A binder for the flagellar biosynthesis protein FlgB from Gammaproteobacteria faced a surface of mixed chemistry. The site combined leucines, alanines and tryptophans, which favor burial, with glutamates and backbone groups, which are costly to take out of water without a polar partner. Every statement about binding here came from a prediction, with structures and outcomes alike computed rather than measured.

The target sequence: MKYPNAQILIFAKQPIPGEVKTRLIPAIGVTSATDLHCAMTRRVAAMLSAAALAPFRFAVSGDVNDPLFAERDGSLPPTTQIGEDLGERMLNAATRAFEAKQKPSEATVEYVVIVGADCPSLAPNHVQETLESLASGIEVVFVPADDGGYVLVGMSRVFAAMFQDIVWGTSEVLQVSLNKLSKMGVSTRCLSPLWDVDTEEDLLKLAWLEQPLEW

The starting minibinder, 69 residues long: NDDEDENVDYEKMSKEELKKMAKKKARQIVQMLDILAKLGGFRGASSKLIETFLKKVARFVEVLKLIAQ

The binder met the site mainly through two helices. Each variant added swaps to the working design, meaning the best binder so far.

## Variant 1: L36F and L49K

In the binder's first helix, L36 grazed target L204; in its second, L49 lay against target E200, E201 and L204. The pair was flagged as probably binding more loosely than the starting design, which was retained.

F36 packed against L204, and K49 kept E200 and L204 but lost E201. Other contacts disappeared too, including a backbone hydrogen bond from binder S46 to target E200. The swaps may have shifted the binder's seating, though neither could be blamed alone.

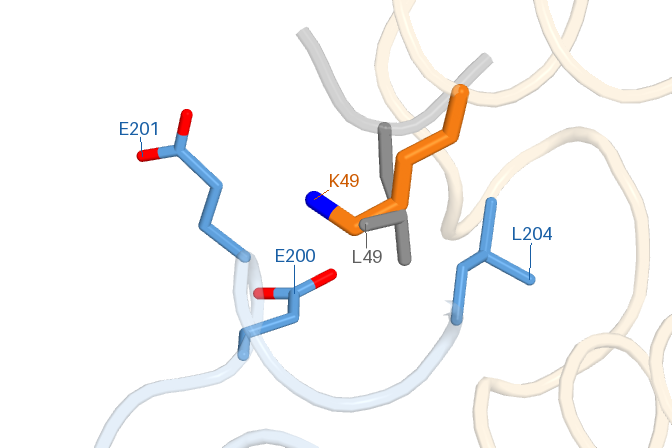
L49K beside target E200, E201 and L204, with the old side chain gray, the new one orange and target residues blue. Dashes in these pictures mark polar contacts in a single prediction; the text follows the consensus of the predictions, so the two can differ.

## Variant 2: L39I and F53N

Binder L39, in the first helix, spanned target A27, I28, E200 and L203, while F53, in the second, brushed target L204. Computed binding was far weaker, and both swaps were dropped.

No reliable pose emerged, so new contacts could not be read. Isoleucine branches closer to the backbone than leucine and may have fitted poorly, or losing phenylalanine may have unsettled the binder's fold.

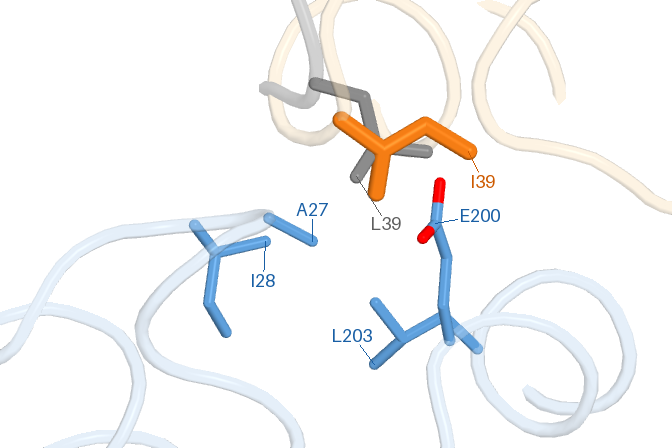
L39I with target A27, I28, E200 and L203.

## Variant 3: Q31V and L36I

Binder Q31 rested on target A207 and P212 from the first helix, and L36 only skimmed target L204. With these swaps applied, predicted binding went up, and both entered the working design.

V31 kept the same partners, while I36 made no lasting target contact. Alanine and proline side chains offer an amide no hydrogen bonds, so valine plausibly suited them better, although I36 could have helped indirectly.

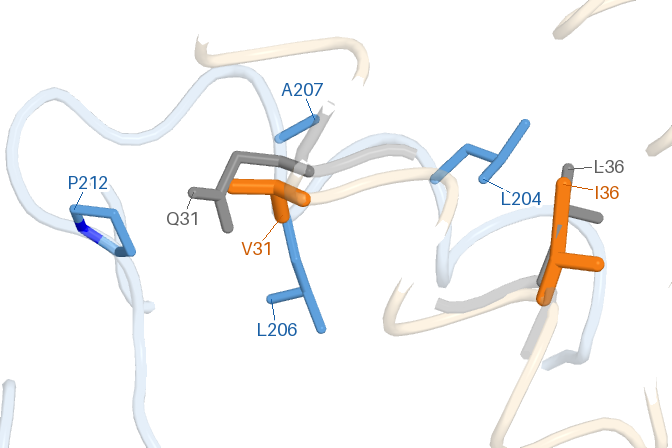
Q31V and L36I with target L204, L206, A207 and P212.

## Variant 4: D2N and K15R

D2, in the binder's opening loop, lay against target W208; K15, in the first helix, had no regular target partner. In short, binding was likely unchanged, and the working design stood.

N2 still touched W208, and R15 found no partner. The tryptophan contact apparently did not need a negative charge.

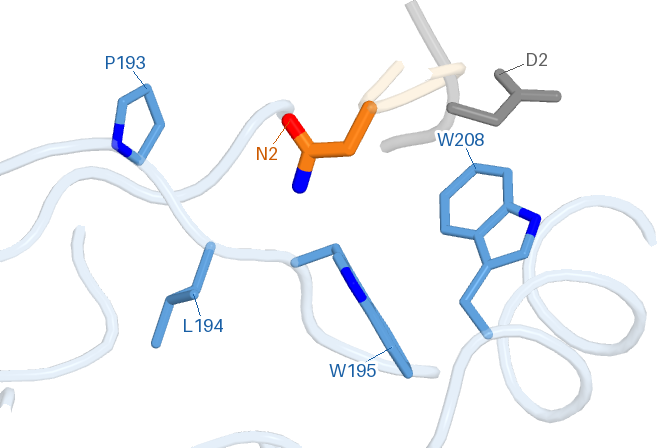
D2N near target P193, L194, W195 and W208, with the old binder laid onto the new pose.

## Variant 5: R27Q and L49F

Binder R27, in the first helix, made no stable target contact, whereas L49 touched target E200 and L204. The resulting binder was predicted to be tighter and became the working design.

Q27 hydrogen-bonded to the backbone of target E210 and packed against target P212, while F49 kept only L204. Binder M32 and I35 lost L204, and binder S46 lost its hydrogen bond. An amide pairing with loop backbone was an attractive explanation for the gain, but the swaps were not separated.

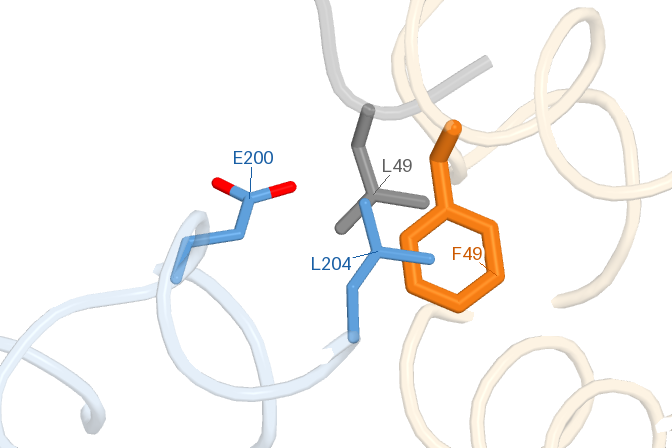
L49F with target E200 and L204.

## Variant 6: K24E and L39I

Binder K24, in the first helix, had no steady target partner, and L39 now touched target A27, I28 and E200. This variant was flagged as probably much looser and was set aside.

E24 made no lasting contact, and I39 reached only A27. The salt bridge between binder K48 and target E201 also vanished. A second large loss involving L39I suggested that shape mattered here, beyond hydrophobicity.

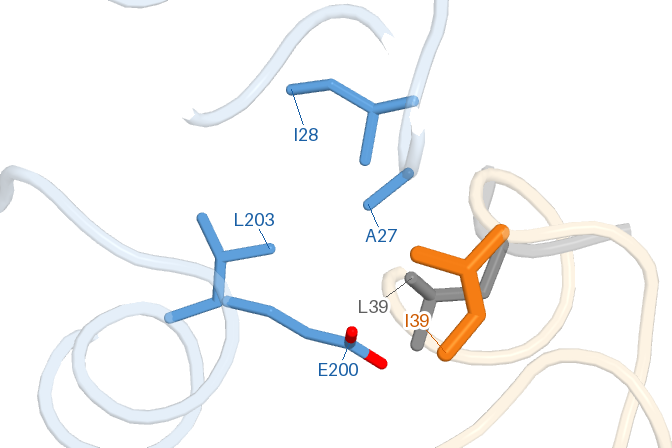
L39I beside target A27, I28, E200 and L203.

## Variant 7: Q27K, V31Q, A37D and K38R

Along the binder's first helix, Q27 engaged target E210 and P212, V31 covered target A207 and P212, A37 had no target partner, and K38 leaned on target W215. Computed binding fell sharply, so none of the swaps was kept.

K27 retained P212 but lost the hydrogen bond, and Q31 held only A207. D37 made no steady contact, while R38 packed against W215 and bonded to its backbone. Losses at 27 and 31 may have outweighed that new bond, though four simultaneous swaps left the cause uncertain.

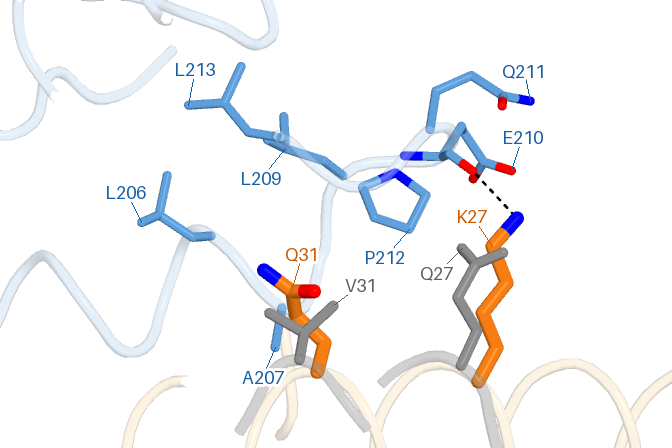
V31Q and Q27K with target L206, A207 and the L209 to L213 stretch.

## Variant 8: Q27K and L39V

Binder Q27 held the target's E210 backbone and P212, while L39 met target A27, I28 and E200. Applying these swaps lowered predicted binding, leaving the working design in place.

K27 had no persistent contact, and V39 touched only A27. Lysine apparently could not stand in for the amide, and valine probably lacked leucine's reach.

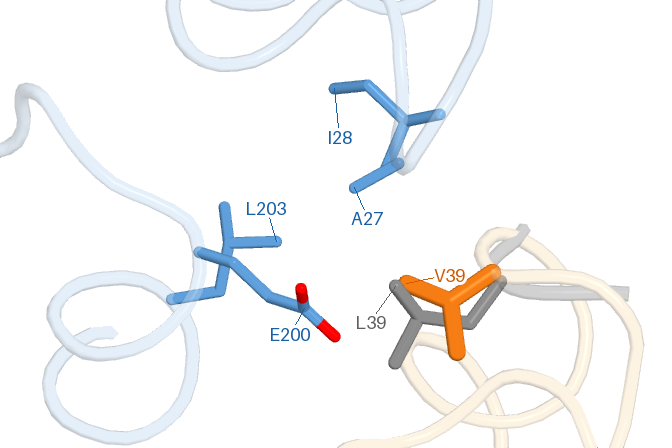
L39V with target A27, I28, E200 and L203.

## Variant 9: D3L and Q27Y

Binder D3, in the opening loop, by now had no steady target contact; Q27 still engaged target E210 and P212. The verdict was likely much worse binding, and the pair was discarded.

L3 found no partner. Y27 packed against P212 without the E210 bond, although binder S46 regained its bond to target E200. This again pointed to glutamine's hydrogen bond, which the bulky ring did not reproduce.

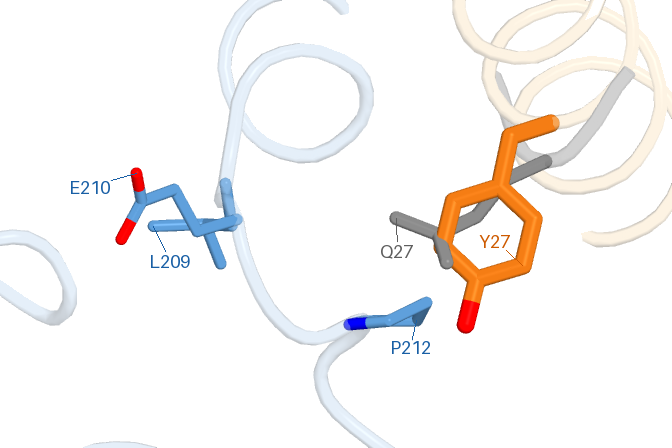
Q27Y with target L209, E210 and P212.

## Variant 10: K24N and K38I

Binder K24 lacked a stable target contact, and K38 lay against target W215. The resulting binder was modelled as far looser and was not carried forward.

N24 remained unengaged. I38 touched W215 and target I28, while binder L39 lost I28. The branched side chain may have displaced its neighbor, so a new hydrophobic contact was not necessarily a net gain.

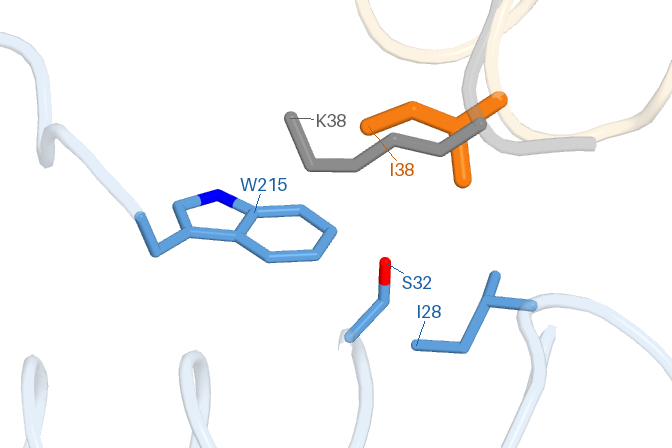
K38I with target I28, S32 and W215.

## Variant 11: I35V and K38Q

Binder I35, in the first helix, sat against target L203 and L206, and K38 against target W215. These swaps were flagged as probably far looser, and the working design stayed.

The pose was too uncertain to assign contacts. Both side chains became shorter and a positive charge was removed, but which change mattered was unresolved.

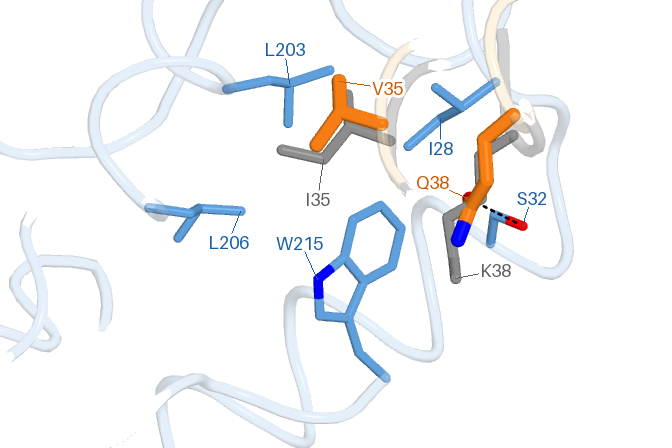
K38Q and I35V with target I28, S32, L203, L206 and W215.

## Variant 12: D2Y and D34H

Binder D2 now only brushed target W208, and D34, in the first helix, had no regular target partner. Computed binding was essentially unaltered, so neither swap was adopted.

Y2 packed against W208, and H34 made no steady contact. Binder M32 regained target L204 while I35 lost target L206. These changes may have cancelled, or packing from a loop may have been worth little.

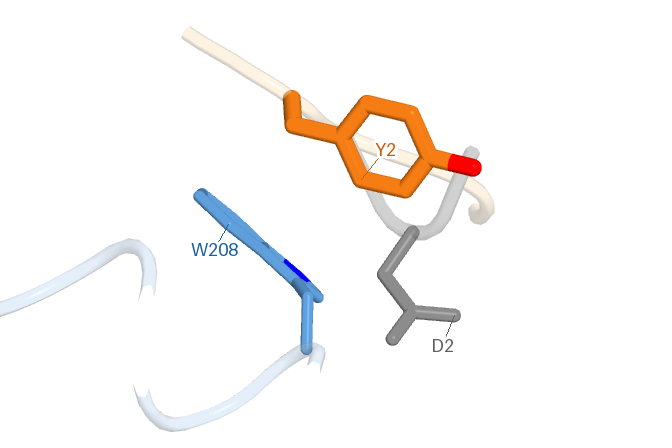
D2Y beside target W208, with the old binder laid onto the new pose.

## Variant 13: D34N and I35L

Binder D34 was unengaged, while I35 touched target L203 and L206. With both swaps applied, expected binding went down, and they were dropped.

N34 gained no partner; L35 kept L203 but exchanged L206 for target W215. Moving the branch point outward may have spoiled the fit against the target's leucines.

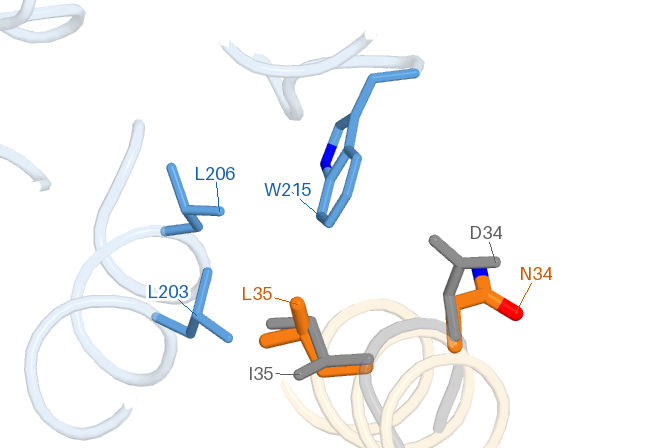
I35L and D34N with target L203, L206 and W215.

## Variant 14: Y10F, D34K, I35V and F49Q

Neither binder Y10, in a loop, nor D34 contacted the target steadily. I35 touched target L203 and L206, and F49 touched target L204. In brief, binding was likely better, and all four swaps joined the working design.

F10 stayed unengaged, K34 grazed target E214, and V35 packed against L203 and L204. Q49 kept L204 and hydrogen-bonded to the backbone of target E200, while binder M32 regained L204. The new bond and a positive charge near glutamate could both have helped, though neither was isolated. Valine's acceptance here cast suspicion on K38Q in variant 11.

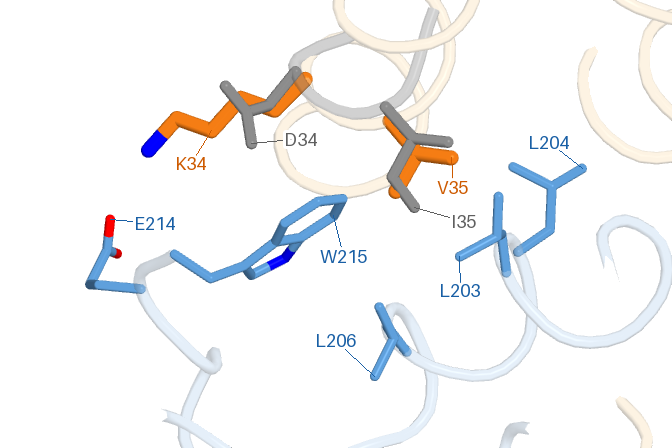
I35V and D34K with target L203, L204, L206, E214 and W215.

## Variant 15: V35I and S46T

Binder V35 rested on target L203 and L204, and loop residue S46 lightly touched target E200. The resulting binder was predicted to be about as tight as the working design, which was kept.

I35 added target L206 as binder V31 lost it, and T46 still only grazed E200. Packing seemed merely redistributed, suggesting that position 35 accepted either valine or isoleucine.

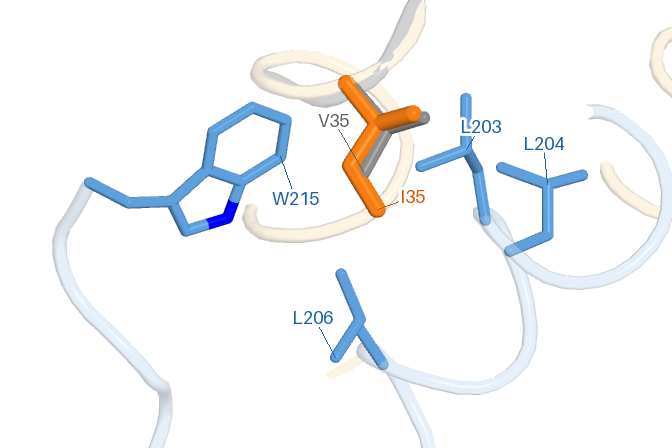
V35I with target L203, L204, L206 and W215.

## What the target favored

The best design overall was variant 14, predicted to bind far better than the start, with a confidently modelled interface. It carried Y10F, R27Q, Q31V, D34K, I35V, L36I and L49Q.

Its sequence: NDDEDENVDFEKMSKEELKKMAKKKAQQIVVMLKVIAKLGGFRGASSKQIETFLKKVARFVEVLKLIAQ

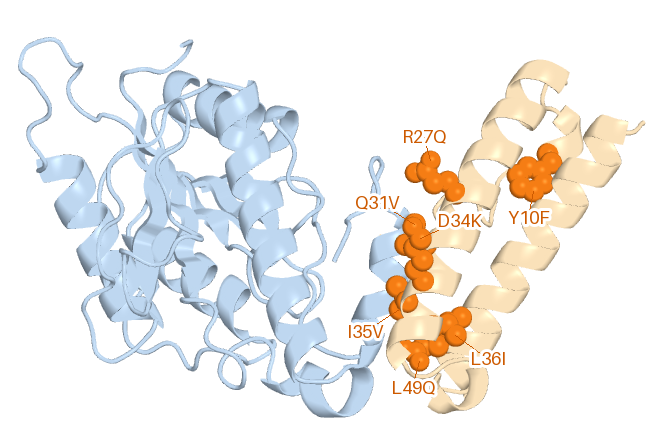
The final complex, with the target pale blue, the binder pale orange and side chains that differ from the start as orange spheres.

The predictions favored a closely fitted nonpolar stripe on the binder's first helix: valine at 31 against target L206, A207 and P212, valine or isoleucine at 35 against target L203 and L204, and leucine at 39 reaching target A27 and I28. Binder Q28, M32 and T52 also packed against the target but were never varied.

Around that stripe, they favored polar side chains able to bond to target backbone: glutamine at 27 for E210, lysine at 38 for W215 and, less certainly, glutamine at 49 for E200. Binder position 2 seemed permissive.

Predicted binding suffered in variants with lysine or tyrosine at 27, glutamine at 31, leucine at 35, arginine, isoleucine or glutamine at 38, isoleucine or valine at 39, or lysine at 49. Because swaps always came in groups, the firmest cautions were the repeated ones, against replacing binder Q27, K38 or L39.